Student: Our starting design is an antibody Fv, one heavy-chain and one light-chain variable domain, aimed at RaiA, a bacterial translation inhibitor that binds the ribosome.
Target, RaiA: MEMRISARHFELDSAIKSYAEKRLGDIDKYFNRITDAELILTKENYRYTAELILSVPQRKLMAKATDDELTVALDMLSTKIEAQLSKFKEKLKNHRP
Starting design, heavy chain then light chain: VH: EVKLEESGGGLVQPGGSMKLSCAASGFDFSLYRMDWVRQSPEKGLEWVAEINPKLVGGAIHYAESVKGRFTVSRDDSKSSVYLQMNSLRAEDTGIYYCSGRSLGYWGQGTLVTVSA VL: QVVLTQSPGIMSASPGEKVTITCSASSSLNYMYWFQQKPGTSPKLWIYSTSNLFSGVPARFRGSGSGTSYSLTISRMEAEDAATYYCQQSSYMPLTFGGGTKLEIK

Computed backbone of the complex, before any changes:
């Protein structure tokens, strides 16, 4: 799966892009029906916000994390999206009336 | 297990100099910001300096109270961060903590006493 | 710089009581961090990004707030919760801490 990465209010360096891909690139192992992924990185003053939008069957999953350190915001984002994917996967596995 | 260990503190006269060291292990040191934070009974917790990883440009920032007197540096090959303190004042007395990953990891601290 | 004012400065609570510690900011913030410190030890990250418990933190703790007003709540006081709690902001340079709230057990 290919993730589109964009940066707002700062320049997206190849090292930052590589870190984001390393940190978030394994989400396919949690759920293999992701059809689209967009990562938006925003710098405001002394802080960074990382937002990930995933397209899955019939809906989108979104997670957002903010920290004054970009690598930590990405770490937190990874944890949040993994939890959402696990929860979504359990709903598909156990959905019965 | 994450470990941070500060060293180099002690007694120093006003106007003197001292260099603190912090050795880190148990995490990928080169990816994260390191901070120095000090604590005293009079001022509580006070952020002193930060040094960002090369990954995000390596920017260094200081508290206004120490700017021009203190220099922070890092050696990623040794997983270490340093604080060179010059022109020390009584107000610089306190326990100095090394901290990493957005203040998530803390060492035990090293005592710096600036007294005549 | 952003000034963080914690209230109360010192408080006592009996086992089982609900405890609330507040932190007021001189400027609007997007998130707050909380630290716990016991005598003779370094601060420990307790709550990050306003409401998230750090690893190992008991579920009785809760963080909340927005803008200029943030709080740390313990639903049921335990003896081990006696400590000093600090709020900390990183929305604006320089990073600043609150003055601390010393929480004692009755």
């Amino acid at each position: 799966m290919e993730m589109r990465i964009s940066a707002r209010h700062f320049e997206l360096d190849s090292a930052i892009k590589s870190y984001a891909e390393k940190r978030l690139g394994d989400i396919d192992k949690y759920f293999n029906r992701i059809t689209d992924a967009e990562l938006i990185l925003t710098k405001e003053n002394y802080r960074y916000t990382a937002e990930l939008i995933l397209s899955v069957p019939q809906r989108k999953l979104m997670a957002k994390a903010t920290d004054d350190e970009l690598t930590v915001a990405l770490d937190m984002l990874s944890t949040k999206i993994e939890a959402q994917l696990s929860k979504f996967k359990e709903k598909l596995k156990n959905h019965r009336p | 297990e994450v470990k941070l260990e500060e060293s180099g503190g002690g007694l120093v006269q006003p106007g003197g100099s001292m260099k603190l060291s912090c050795a880190a292990s148990g995490f990928d040191f080169s990816l994260y910001r390191m901070d120095w934070v000090r604590q005293s009974p009079e001022k509580g917790l006070e952020w002193v300096a930060e040094i960002n990883p090369k990954l995000v440009g390596g920017a260094i920032h200081y508290a206004e109270s120490v700017k021009g007197r203190f220099t922070v540096s890092r050696d990623d090959s040794k997983s270490s961060v340093y604080l060179q303190m010059n022109s020390l004042r009584a107000e610089d007395t306190g326990i100095y903590y090394c901290s990493g990953r957005s203040l998530g990891y803390w060492g035990q601290g090293t005592l710096v006493t600036v007294s005549a | 710089q952003v000034v963080l004012t914690q209230s109360p400065g010192i408080m006592s609570a009996s086992p089982g009581e609900k405890v609330t510690i507040t932190c007021s900011a001189s400027s609007s913030l997007n998130y707050m961090y909380w630290f716990q410190q016991k005598p003779g030890t370094s601060p420990k990250l307790w709550i990050y990004s306003t409401s998230n418990l750090f690893s190992g933190v008991p579920a009785r703790f809760r963080g909340s707030g927005s803008g200029t007003s943030y709080s740390l709540t313990i639903s049921r006081m335990e003896a081990e919760d006696a400590a000093t709690y600090y709020c900390q902001q990183s929305s604006y340079m320089p990073l600043t801490f609150g003055g601390g709230t010393k929480l004692e057990i009755k």
How does it sit on the target?

Tutor: Residues are numbered sequentially along each chain, not by an antibody scheme. The heavy chain covers target helix residues Y19, T71, V72 and D75 and the neighbouring loop at D68 and E69. Its R33 forms a salt bridge with D68, its R101 another with D75, and its E50 hydrogen-bonds to target Y46. The light chain lies across R47, T66, D67 and D68, with M93 and L95 against Y46. These structures, and every change in binding we discuss, come from a computational model and not from an experiment, so real binding is unknown. Each candidate is compared with the baseline, the best design so far, and replaces it only if it ranks better.

Student: The first candidate pairs heavy-chain S102Y with light-chain L95F. S102 hydrogen-bonds to target D67, D68 and E69, and L95 rests on target Y46. What happens?

Tutor: It is a far poorer predicted binder. The model cannot place either new side chain reliably, so no new contacts can be read. Tyrosine is much bulkier than serine, and crowding in a spot full of hydrogen bonds is a possible cause, but the pair cannot be separated.

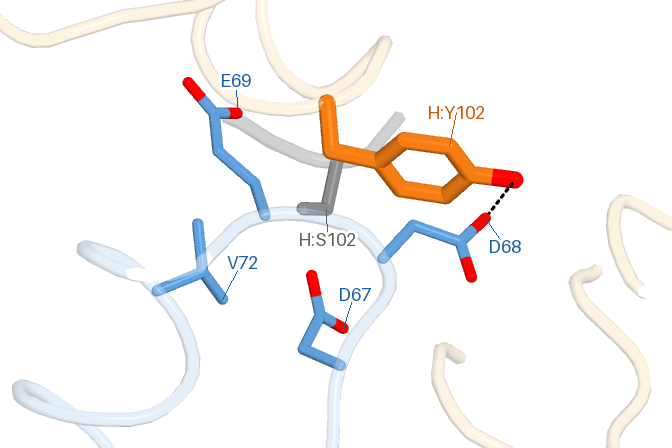
Heavy-chain S102Y near target D67, D68, E69 and V72, with the old side chain in gray, the new one in orange and the target in blue. Only one of the repeated predictions is pictured each time, with dashes for its possible hydrogen bonds; only those that persist from model to model count as bonds in the text.

Student: Next is heavy-chain R33L alone. R33 has that salt bridge with target D68, and it also lies against E69, with its backbone hydrogen-bonded there.

Tutor: Predicted affinity decreases sharply. The modelled position of L33 is too uncertain to interpret. The likely reason is charge: leucine cannot pair with an acidic residue, and here it would face two of them.

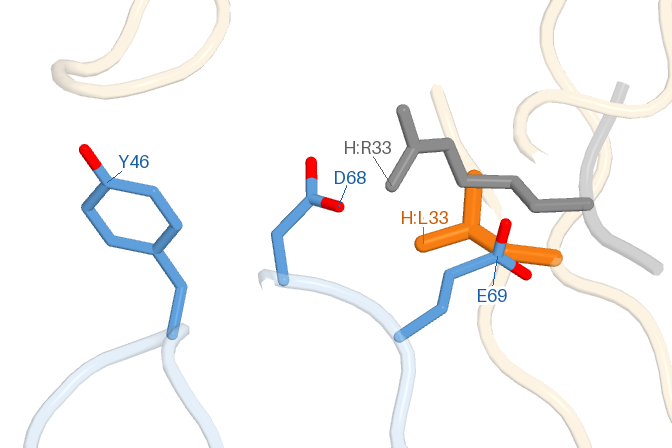
Heavy-chain R33L beside target Y46, D68 and E69.

Student: What if aromatics replace both arginines, R33Y and R101F in the heavy chain? R101 touches target V72 and pairs with D75.

Tutor: This one also ranks much worse, and again neither new residue settles into a dependable position. Both changes remove a positive charge that faces target acids, which probably hurts. R33L points the same way for position 33, but R101F has no test of its own here.

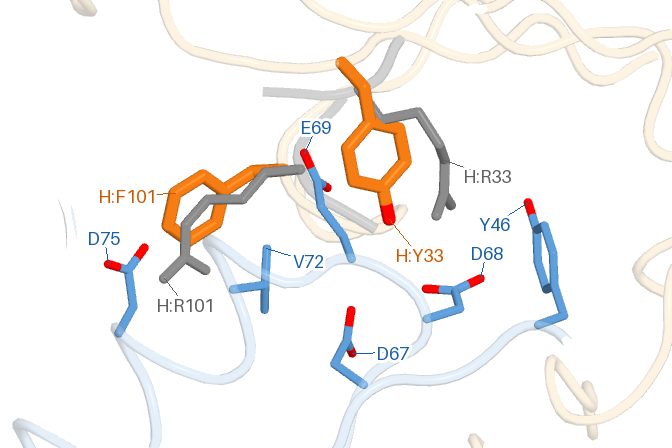
Heavy-chain R33Y and R101F, laid onto the baseline's pose, near target Y46, D67, D68, E69, V72 and D75.

Student: Now heavy-chain Y32S. Y32 lies over target E69, T71 and V72 and hydrogen-bonds to D75.

Tutor: The modelled interface deteriorates badly. S32 keeps only a faint touch on E69. Serine is probably too small to cover this patch or to reach D75, and since this is a single change, the loss belongs to it.

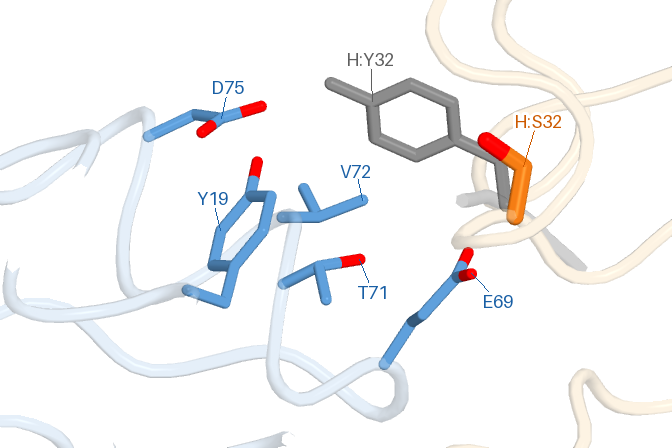
Heavy-chain Y32S beside target Y19, E69, T71, V72 and D75.

Student: The next candidate has three changes: heavy-chain E50W and R101F, plus light-chain S90W. E50 hydrogen-bonds to target Y46, R101 pairs with D75, and S90 hydrogen-bonds to D68.

Tutor: As a predicted binder it is far poorer than the baseline. None of the three new side chains has a trustworthy placement. Each change swaps a polar or charged partner for a large aromatic, which may be the trouble, but the blame cannot be divided.

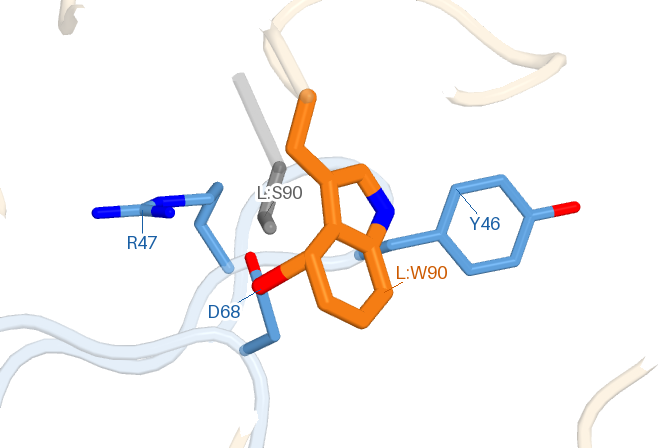
Light-chain S90W near target Y46, R47 and D68.

Student: Two light-chain changes come next, Y92Q and L95F. Y92 only grazes target N45 and Y46, while L95 sits on Y46.

Tutor: This candidate ranks worse, though less drastically. Q92 makes no lasting contact, and F95 leaves Y46 for a slight touch on D68. The hydrogen bond from the light-chain Y31 side chain to the D68 backbone disappears too. Losing the greasy contact with Y46 may matter, but the two changes are not separated.

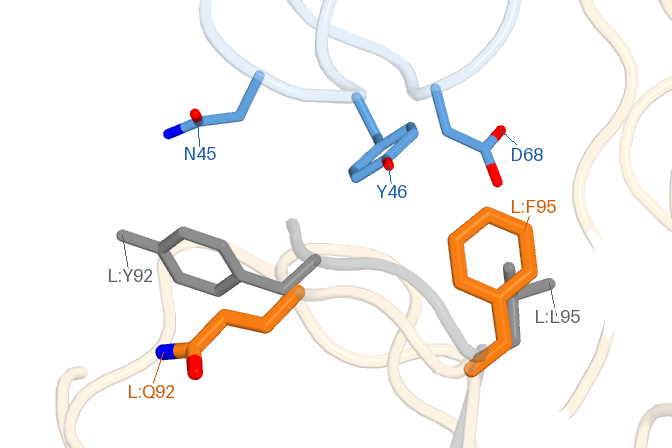
Light-chain Y92Q and L95F near target N45, Y46 and D68.

Student: Back to the heavy chain, with Y32N and E50F together. Y32 covers E69, T71 and V72 and bonds to D75; E50 bonds to Y46.

Tutor: Predicted affinity falls a long way. N32 still touches E69 and gains a hydrogen bond to T71, but V72 and D75 are lost. F50 holds on to nothing, even though light-chain M93 gains a backbone hydrogen bond to Y46. Asparagine, like serine before it, is probably too small to replace the tyrosine; how much F50 adds to the damage is unclear.

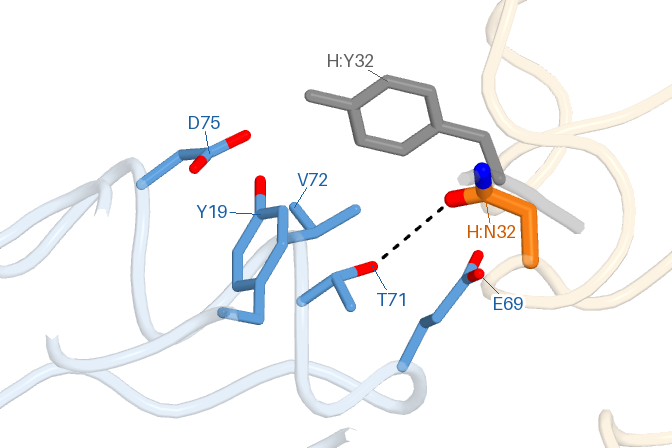
Heavy-chain Y32N beside target Y19, E69, T71, V72 and D75.

Student: Then three light-chain changes: Y48F, S49I and Y92R. Y48 rests on target M76, S49 is only loosely near T66 and M76, and Y92 grazes N45 and Y46.

Tutor: It ranks far worse, which the local contacts do not explain. F48 stays on M76, I49 now reaches M76 as well, and R92 gains a backbone hydrogen bond to Y46. However, the whole binder shifts on the target and Y31 loses its bond to the D68 backbone, so no single change can be blamed.

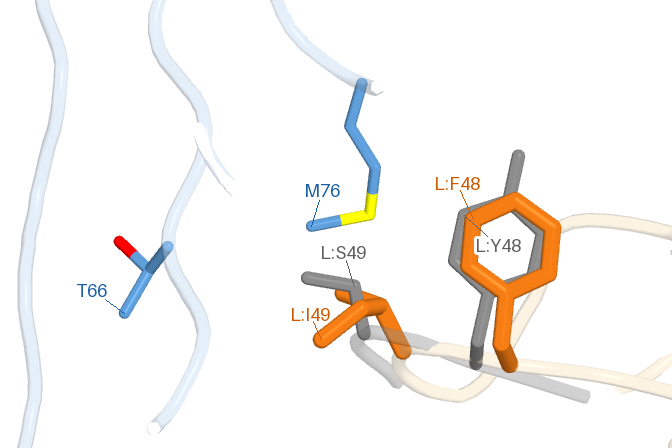
Light-chain Y48F and S49I beside target T66 and M76.

Student: What about heavy-chain S102D with light-chain S91Y? S102 bonds to D67, D68 and E69, and S91 makes only slight contact with N45 and Y46.

Tutor: The modelled interface gets worse. D102 keeps its backbone hydrogen bond to E69, but its negative charge now sits close to D67 and D68, and that repulsion is a likely cost. Y91 does find N45 and R47, yet N30 and Y31 in the light chain lose contacts nearby. The share owed to each change is unknown.

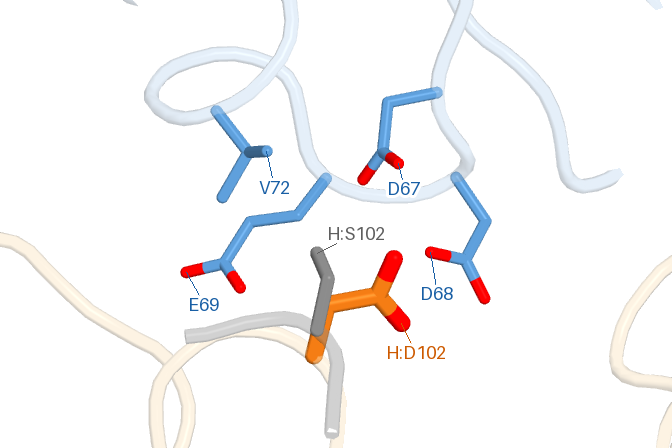
Heavy-chain S102D near target D67, D68, E69 and V72.

Student: Here is another trio: heavy-chain R101E with light-chain S91M and L95K. R101 pairs with D75, S91 is a marginal contact, and L95 sits on Y46.

Tutor: The candidate is a much poorer predicted binder. E101 retains only weak contact with E69 and V72, M91 is as marginal as the serine was, and K95 reaches nothing stable. Reversing the charge at 101, opposite D75, is a plausible cause, but K95 could contribute as well.

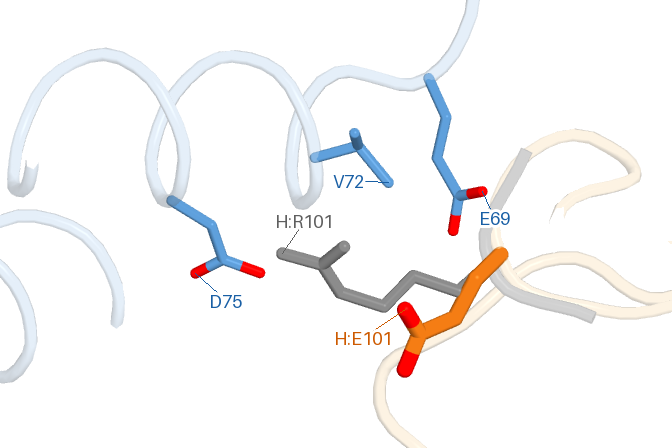
Heavy-chain R101E near target E69, V72 and D75.

Student: A single light-chain change now, N30S. N30 lies against target R47.

Tutor: This ranks better, so it becomes the new baseline. S30 still lies against R47 and now hydrogen-bonds to it as well. That added polar contact is the likely reason.

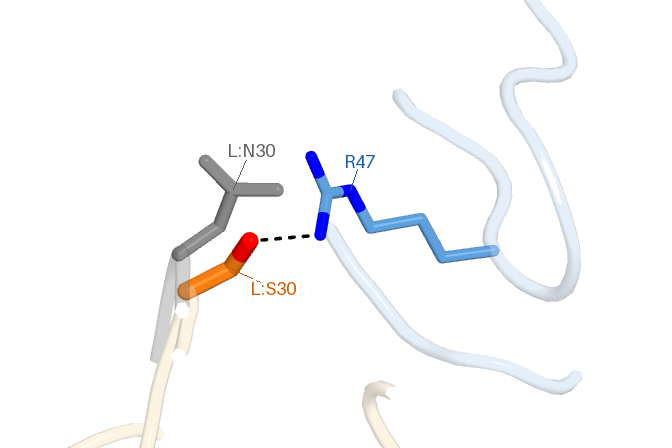
Light-chain N30S beside target R47.

Student: From that baseline, heavy-chain N52D. N52 has no steady contact with the target.

Tutor: Predicted affinity decreases, and the baseline stays. D52 has no steady contact either. Around it, heavy-chain Y32 loses V72 and L55 loses A15, while light-chain S49 gains M76. The effect looks indirect, and the contacts do not show how it arises.

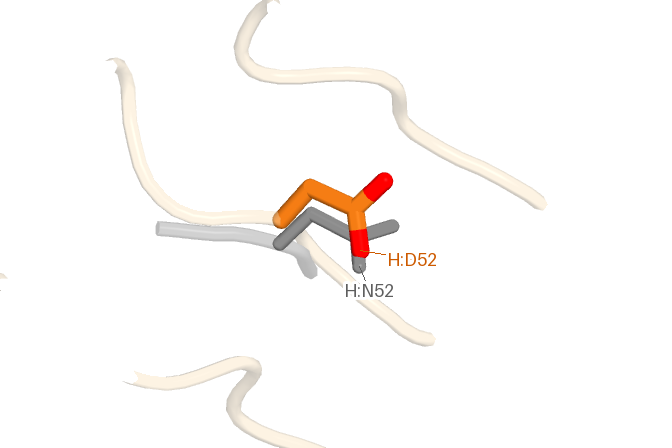
Heavy-chain N52D, with no target residue close enough to be drawn.

Student: Position 102 again, this time heavy-chain S102R alone. In this baseline S102 hydrogen-bonds to D67 and E69. Surely arginine suits all those acids?

Tutor: It still ranks worse. R102 does form salt bridges with D67 and D68 and touches V72. Meanwhile, heavy-chain L31 loses its backbone hydrogen bond to T71, and Y32 loses its contact with E69 and V72. A side chain this large probably disturbs its neighbours by more than the new charge pairs repay.

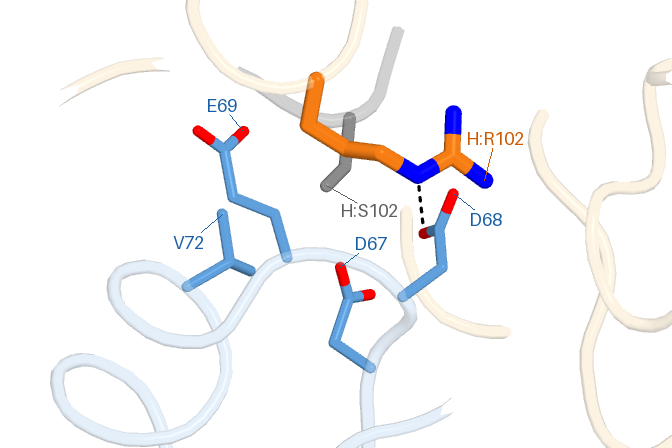
Heavy-chain S102R near target D67, D68, E69 and V72.

Student: Next, light-chain Y33P. Y33 hydrogen-bonds to target D67.

Tutor: The prediction is essentially unchanged, so the baseline stays. That is surprising, because P33 touches nothing steadily, S30 no longer lies against R47, and Y31 loses T66 and D67. The contacts do not explain why this costs so little.

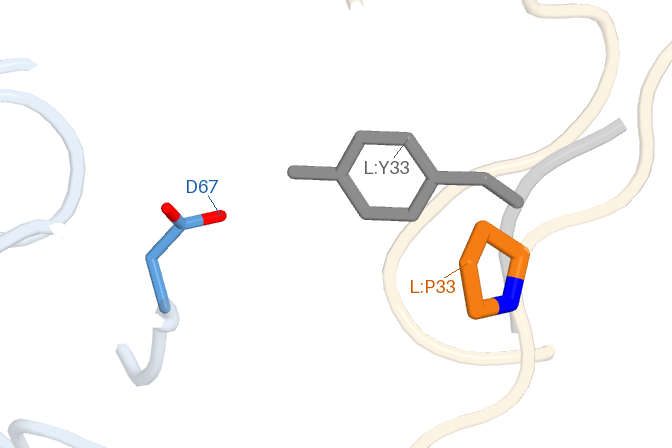
Light-chain Y33P beside target D67.

Student: Then light-chain S90R with M93L. S90 lies against D68, and M93 against Y46.

Tutor: The modelled interface improves, and this pair becomes the baseline. R90 forms a salt bridge with D68 and covers Y46, where L93 also stays. The opposite charges probably help, although S30 loses its contacts with R47 and Y31 loses D67. Neither change is tested alone.

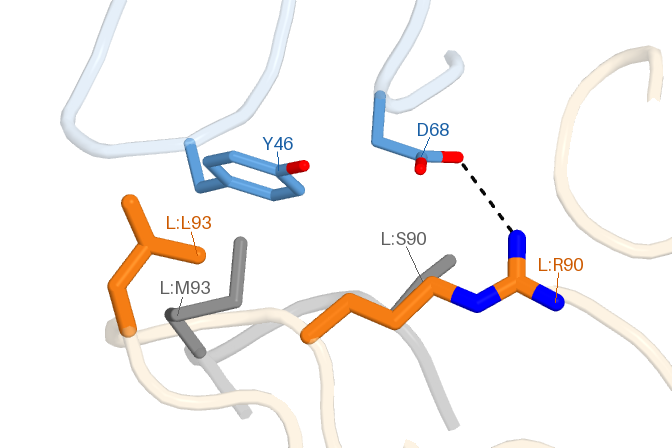
Light-chain S90R and M93L near target Y46 and D68.

Student: The next candidate combines heavy-chain G104A with light-chain Y31D and R90S, which restores the original serine. G104 touches nothing, Y31 lies against R47, and R90 holds D68 and Y46.

Tutor: It ranks better and is carried forward. D31 forms a salt bridge with R47, and S90 hydrogen-bonds to both R47 and D68. S30 recovers its hydrogen bond to R47, Y33 now lies against R47, and S91 pairs backbone to backbone with Y46. A negative charge beside R47, in place of a nearby positive one, is a likely reason. A104 makes no steady contact, and the three effects cannot be separated.

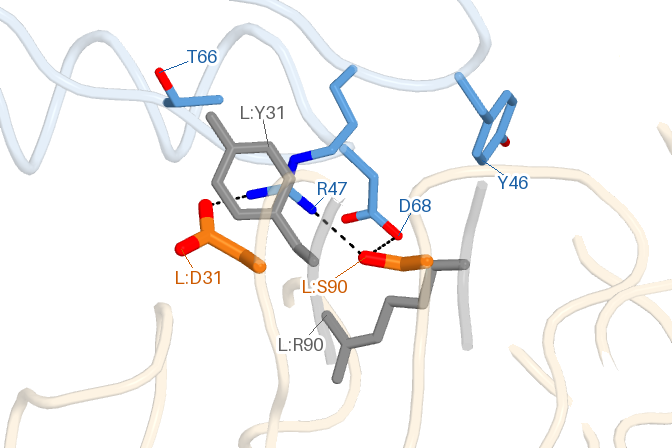
Light-chain Y31D and R90S near target Y46, R47, T66 and D68.

Student: Where does that leave us overall?

Tutor: That last candidate is the overall best, with a predicted affinity far better than the starting design's and a confidently modelled interface. It differs from the start by heavy-chain G104A and light-chain N30S, Y31D and M93L.
Final design, heavy chain then light chain: VH: EVKLEESGGGLVQPGGSMKLSCAASGFDFSLYRMDWVRQSPEKGLEWVAEINPKLVGGAIHYAESVKGRFTVSRDDSKSSVYLQMNSLRAEDTGIYYCSGRSLAYWGQGTLVTVSA VL: QVVLTQSPGIMSASPGEKVTITCSASSSLSDMYWFQQKPGTSPKLWIYSTSNLFSGVPARFRGSGSGTSYSLTISRMEAEDAATYYCQQSSYLPLTFGGGTKLEIK

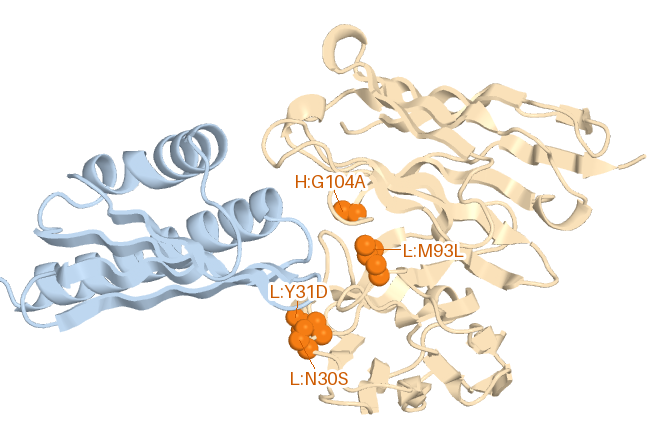
The whole final complex, with the target in pale blue, the binder in pale orange and the side chains that differ from the start as orange spheres.

Student: So what does this target want from a binder?

Tutor: The predictions favor a heavy chain that answers the target's acids. Position 33 wants arginine for D68 and E69, and position 32 wants tyrosine, large enough to cover V72 and polar enough to bond with D75. Position 102 favors a small, neutral, polar serine: arginine alone ranks worse there, and tyrosine and aspartate do too, though in company. Arginine at 101, facing D75, and glutamate at 50, facing Y46, look valuable, but their replacements are only ever tried alongside other changes.

On the light chain, R47 favors small polar or acidic neighbours: serine at 30, on its own evidence, and aspartate at 31, with less certainty. Position 90 appears in improved designs as both arginine and serine, so its preference is open, though tryptophan there belongs to a failed trio. Greasy side chains at 93 and 95 suit Y46; leucine at 95 outlasts phenylalanine and lysine, always in mixed candidates.

What to avoid is losing positive charge opposite D68, shrinking the tyrosine at 32, or crowding position 102. Even a residue without contacts deserves care, as heavy-chain N52D shows.